# Shaping a minibinder against IQGAP2

The target was IQ motif containing GTPase activating protein 2 (IQGAP2), a mammalian scaffold protein; the sequence used may represent a single domain.

Target sequence: MGCFKGVVAVGYINEAIDEGNPLKTLETLLLPTANISDVDPAHAQHYQDVLYHAKSQKLGDSESVSKVLWLDEIQQAVDEANVDEDRAKQYGLFNLGSICEKHLGFISLA

The 70-residue minibinder began as: SLAARTFERRFMKTFIRIAKEYVSPSDRALLENVNEDDEDEAYRVLDSVVERMSMKTLARVVVRPLKAMR

Predicted complex (target, then binder):
């Protein structure tokens, strides 16, 4: 797989994140050219939330540049979401969900 | 999927047009002479051009095709 096909995959993933469509984002993460490992379809909304947040944190030097998540950053976000889901499964229904609501405060209204 | 292939072709063509403004004169000549309908050749040229780009230049170029395609 060539370097440019990875750039195309990055572009498509970033477009999906910006649109806010969890199903489209999941589909782009599963593209063979993206080469993102450990993508679980059950976590589509969690991936969208983590990716959108990570992308929002990348405020560039100017409004016109640098809000692109690259493949390593995308993989890192997927891995974080998977760890959070595994941790919730290990501690059962109550632990992570309840703790996240308390720590997130008003954010969980959405 | 069909949507992904459509995106890929449009992205490639737009990327070539925009990248010409940010690359060395020799890489610009490569992009000007590439046959976009010969996908194997186009990807080989784009692979080599992208490898010579800084991450800052690449980020700038990638953002523009995304906006131009809207």

The site combined a helical stretch of the target, from Cys3 to Asp18, with nearby loop residues including Ser66, Val68 and Trp70. All structures and outcomes here were computed, and none was tested experimentally. Each design was made by editing the incumbent, the best binder so far, and was compared with it.

## 1. Binder positions 12 and 50

The sequence containing phenylalanine in place of Met12 and threonine in place of Val50 was predicted to bind far more loosely. Met12, in the binder's first helix, had rested against the target's Phe4, and Val50, in the third, against its Cys3. The variant could not be placed reliably on the target, so its contacts offered no explanation. The starting design remained the incumbent.

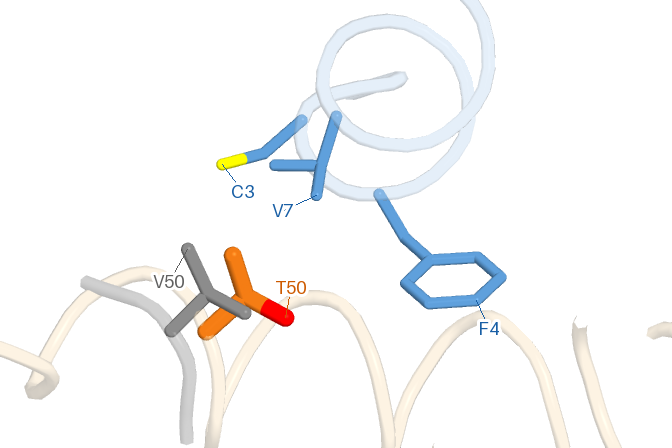
Threonine in place of Val50 near the target's Cys3, Phe4 and Val7, with the old side chain gray, the new one orange and target residues blue. Throughout, dashed lines are the polar contacts of just the one model drawn; a bond that most other predictions lack is treated as absent in the text.

## 2. Binder position 59

Leucine in place of Ala59 was expected to make binding neither stronger nor weaker. Alanine, in the fourth helix, had only grazed the target's Val68 and Trp70. Leucine leaned properly on Trp70, but added hydrophobic contact alone apparently earned little here, and the edit was dropped.

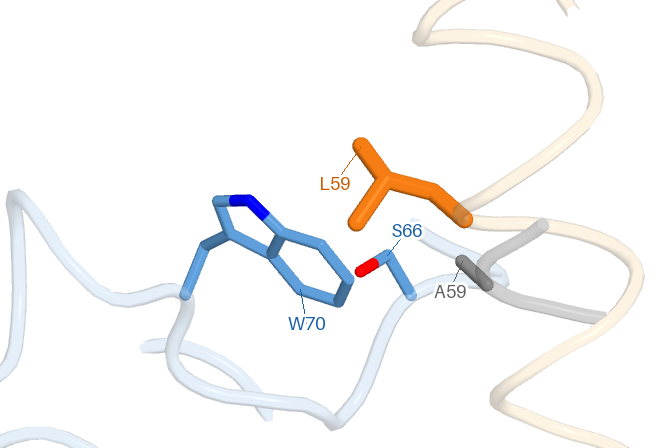
Leucine in place of Ala59, with the target's Ser66 and Trp70.

## 3. Binder position 12

Arginine in place of Met12 had the advantage over the incumbent in predicted binding, and was kept. Like methionine, it lay against the target's Phe4, while the binder's Val62 gained contact with the target's Val68. Arginine's long chain and flat, charged tip can both suit an aromatic ring, which may explain the gain.

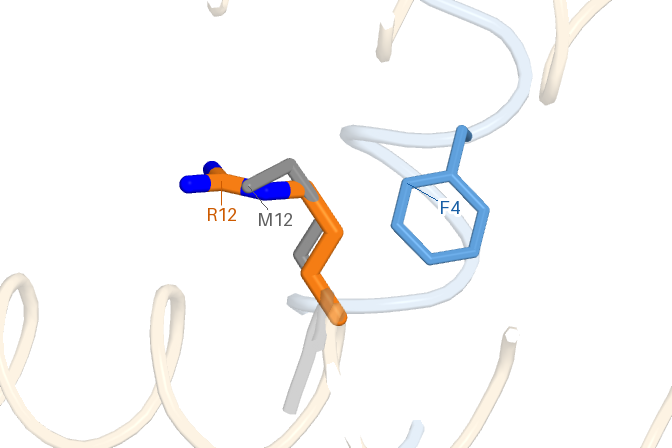
Arginine in place of Met12, with the target's Phe4.

## 4. Binder positions 2 and 59

The variant with asparagine in place of Leu2 and glutamate in place of Ala59, modelled with the target, seemed a stronger binder. Both edits were carried forward. Position 2 made no lasting contact before or after. In the incumbent, Ala59 had lain against the target's Val65 and Trp70; glutamate kept the Trp70 contact and added a hydrogen bond to it. That bond was a plausible source of the gain, although the edits were not tested separately.

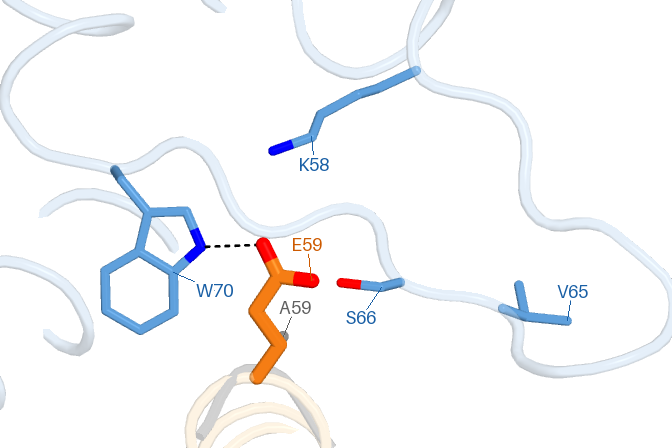
Glutamate in place of Ala59, with the target's Lys58, Val65, Ser66 and Trp70.

## 5. Binder positions 48 and 65

With glutamate in place of Ser48 and asparagine in place of Pro65, modelled binding rose, and this design became the incumbent. Neither position held a steady target contact, before or after. The binder's Glu59 now reached the target's Val68, hydrogen bonding to its backbone, while binder Ala4 lost a backbone hydrogen bond to target Tyr12 and binder Val62 left Trp70. Removing a proline may have eased the fourth helix, but the contacts did not settle the cause.

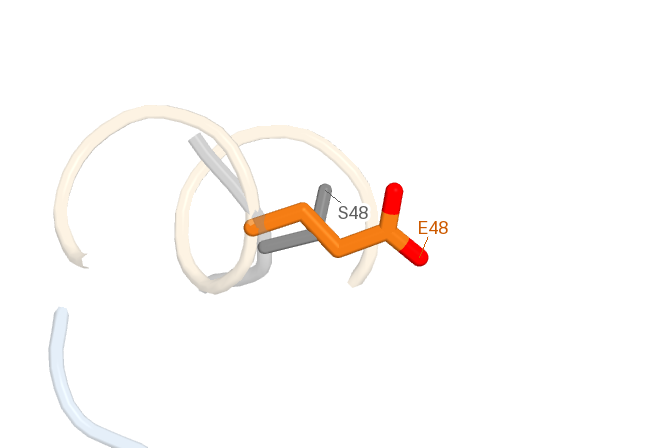
Glutamate in place of Ser48, with no target residue near enough to draw.

## 6. Binder positions 7 and 59

The sequence containing tyrosine in place of Phe7 and aspartate in place of Glu59 bound with about the same predicted tightness, and was not adopted. In the first helix, tyrosine preserved phenylalanine's contacts with the target's Val8, Gly11, Tyr12 and Glu15, adding hydrogen bonds to the backbone of Gly11 and Tyr12. The shorter aspartate gave up Val68 but hydrogen bonded to the target's Ser66 and Trp70. Both edits may have been tolerated, or their effects may have cancelled.

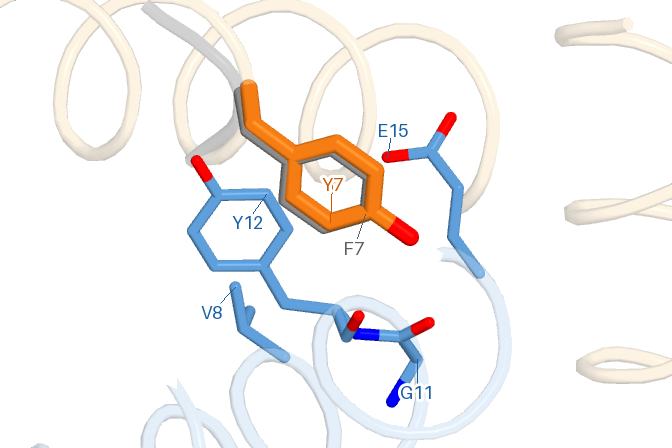
Tyrosine in place of Phe7, with the target's Val8, Gly11, Tyr12 and Glu15.

## 7. Binder positions 15 and 59

There was reason to expect that arginine in place of Phe15, with asparagine in place of Glu59, made binding much weaker. No dependable arrangement of the complex emerged, and the pair was discarded. The edits replaced both a ring lying against the target's Phe4 and the acid bonded to its Val68, so either could have been responsible.

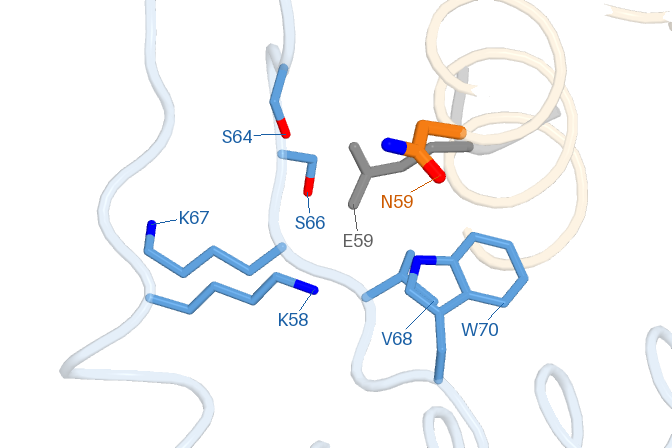
Asparagine in place of Glu59, overlaid on the earlier design's pose, with the target's Ser66, Val68 and Trp70.

## 8. Binder position 60

Tyrosine in place of Arg60 tied with the incumbent in predicted binding and was not kept. Although next to Glu59 in the fourth helix, neither side chain engaged the target consistently, which probably explained the indifference.

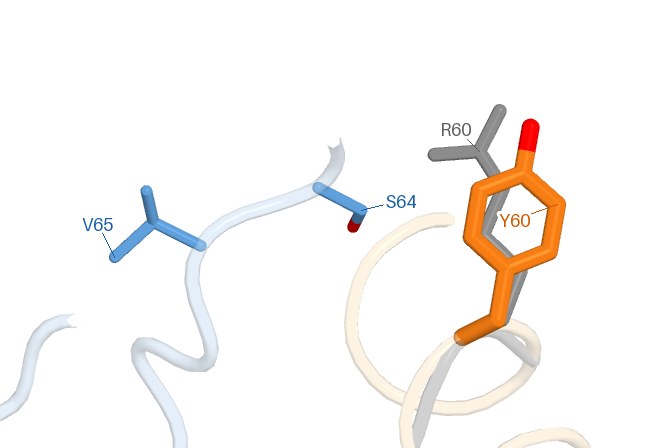
Tyrosine in place of Arg60, with the target's Ser64 and Val65.

## 9. Binder positions 43 and 59

Modelled in the complex, the variant with glutamate in place of Tyr43 and tyrosine in place of Glu59 seemed no different as a binder. In the third helix, Tyr43 had touched the target's Phe4 and Lys5; glutamate lost Phe4 but formed a salt bridge with Lys5, perhaps an even trade. Tyr59 retained the hydrogen bond to the target's Val68 backbone and the packing against Val68 and Trp70. The incumbent stayed.

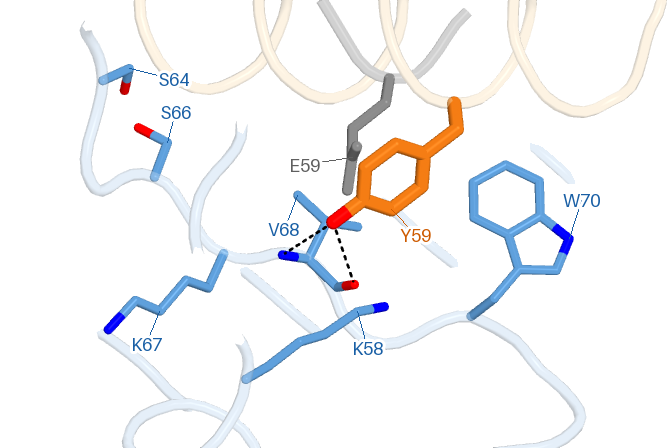
Tyrosine in place of Glu59, with the target's Ser66, Val68 and Trp70.

## 10. Binder positions 7 and 59

With alanine in place of Phe7 and lysine in place of Glu59, modelled binding dropped steeply, and neither edit was retained. Alanine only brushed the target's Tyr12, vacating the surface the ring had covered. Lysine touched the target's Trp70 but lost Val68 and the hydrogen bond. The binder also shifted, taking its Met55 and Leu58 off Trp70, so the damage extended beyond the edited positions.

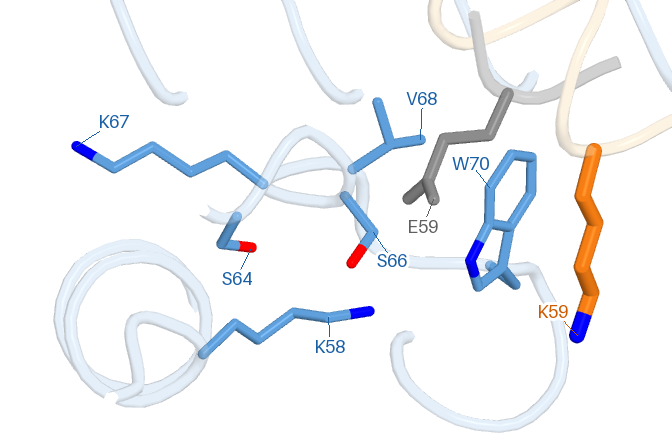
Lysine in place of Glu59, with the target's Lys58, Val68 and Trp70.

## 11. Binder position 59

The sequence containing tryptophan in place of Glu59 was predicted to bind more loosely and was set aside. Tryptophan lay against the target's Trp70 but neither touched Val68 nor bonded to its backbone, and small gains elsewhere did not compensate. This lone edit suggested that a well-placed hydrogen bond mattered more here than bulk.

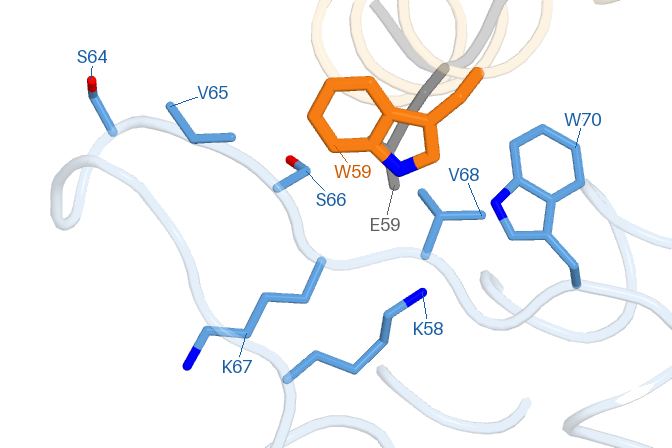
Tryptophan in place of Glu59, with the target's Ser66, Val68 and Trp70.

## 12. Binder positions 60 and 66

Tyrosine in place of Arg60, together with aspartate in place of Leu66, was expected to weaken binding, so the incumbent stood. Tyr60 again made no steady contact and had been neutral alone, which pointed to position 66. There, in the fourth helix, leucine had covered the target's Gly11. Aspartate lost that contact and put negative charge near the target's Asp18, probably causing repulsion. The binder's Glu59 also stopped packing against target Val68.

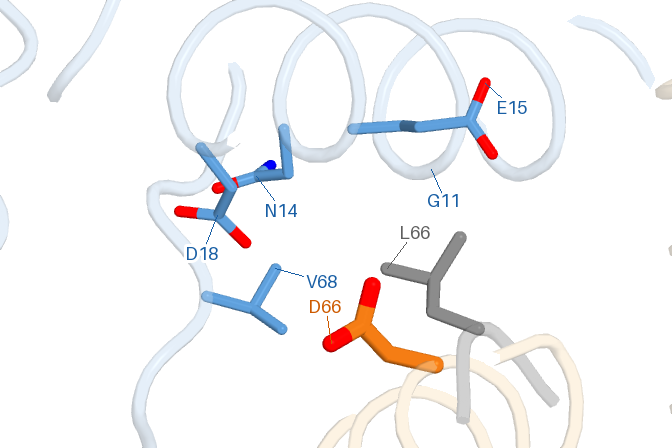
Aspartate in place of Leu66, with the target's Gly11, Asn14, Glu15 and Asp18.

## 13. Binder positions 7 and 59

Against tryptophan in place of Phe7 and phenylalanine in place of Glu59, the incumbent held a large advantage in predicted binding and was retained. Trp7 kept the target's Gly11, Tyr12 and Glu15 but lost Val8, suggesting that the larger ring fitted less well. Phe59 touched only the target's Trp70, and its side chain could not hydrogen bond. Each edit's share of the loss was unknown.

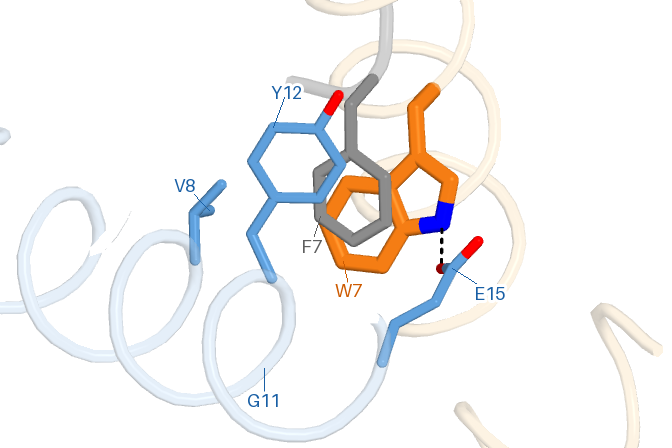
Tryptophan in place of Phe7, with the target's Val8, Gly11, Tyr12 and Glu15.

## 14. Binder positions 7 and 59

The variant with leucine in place of Phe7 and isoleucine in place of Glu59 seemed a much weaker binder when modelled, and was rejected. Leucine reached only the target's Tyr12, through packing and a backbone hydrogen bond. Isoleucine kept the target's Trp70 but lost Val68. Hydrophobicity alone apparently could not reproduce both the ring's coverage and the acid's bond.

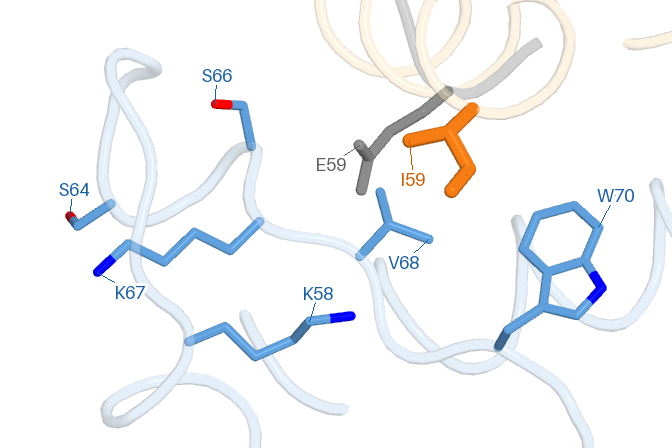
Isoleucine in place of Glu59, with the target's Ser66, Val68 and Trp70.

## 15. Binder position 26

With glutamate in place of Ser26, modelled binding held steady, and the edit was not kept. This position, in the second helix, lay away from the interface, so the new charge presumably met nothing on the target.

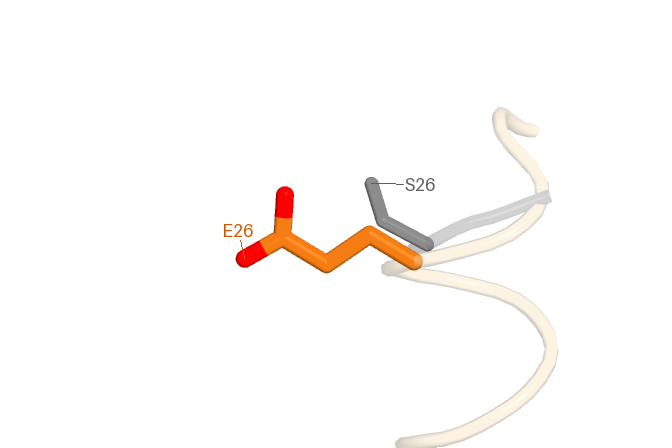
Glutamate in place of Ser26, with no target residue close enough to show.

## 16. Binder positions 11 and 59

The sequence containing isoleucine in place of Phe11 and phenylalanine in place of Glu59 was predicted to bind far more loosely and was discarded. Phe11, in the first helix, had spanned the target's Phe4, Val7, Val8 and Gly11; isoleucine reached only Val8. Phe59 merely skimmed the target's Lys58 and Val68. Both losses could have contributed.

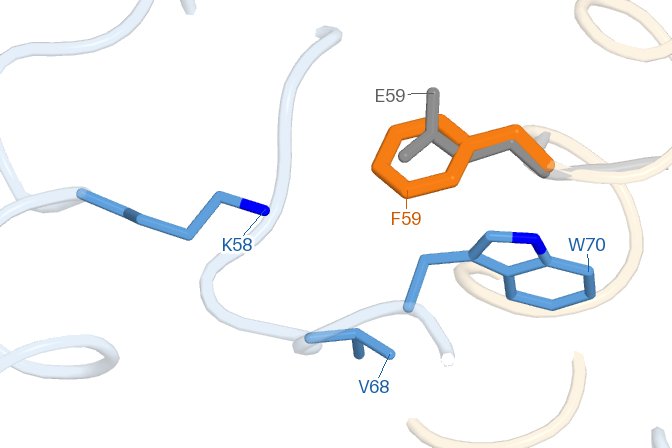
Phenylalanine in place of Glu59, the old binder overlaid on the new pose, with the target's Lys58, Val68 and Trp70.

## 17. Binder position 55

Histidine in place of Met55 was expected to leave binding about the same, and was not adopted. Both side chains rested on the target's Trp70 from the fourth helix, suggesting that a small ring could stand in for methionine.

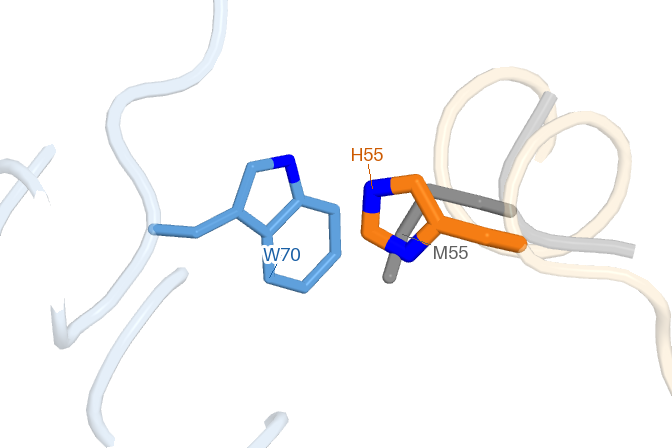
Histidine in place of Met55, with the target's Trp70.

## What the predictions favored

The best design was the fifth, carrying Asn2, Arg12, Glu48, Glu59 and Asn65. It was predicted to bind far better than the start, with a confidently modelled interface.

Final sequence: SNAARTFERRFRKTFIRIAKEYVSPSDRALLENVNEDDEDEAYRVLDEVVERMSMKTLERVVVRNLKAMR

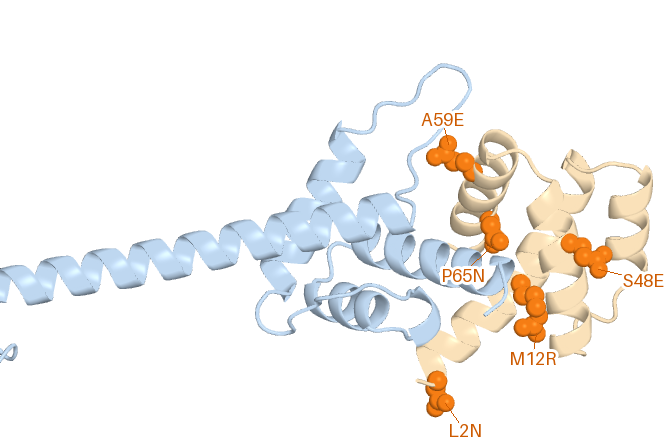
The final complex, with the target pale blue, the binder pale orange and side chains that differ from the start as orange spheres.

The predictions favored aromatic rings along the target's helix: phenylalanine or tyrosine at binder position 7, and phenylalanine at 11 and 15, although these positions were only edited alongside position 59. Against the target's Phe4, arginine was preferred to methionine at binder position 12. The binder's Leu46, Asp47 and Leu58 also carried the interface but were never varied; Asp47 hydrogen bonded to the backbone of target Cys3 and Phe4.

Beside the target's Val68 and Trp70, the predictions favored a side chain at binder position 59 that formed a hydrogen bond, as glutamate, aspartate and tyrosine did. Binder position 55 accepted methionine or histidine against Trp70. Near the target's Asp18, which formed a salt bridge with the binder's Arg70, leucine appeared to suit position 66.

The changes to avoid, on these predictions, were shrinking the first helix's aromatic side chains or enlarging Phe7 to tryptophan, trading the hydrogen bond at position 59 for bulk, and placing an acid at position 66.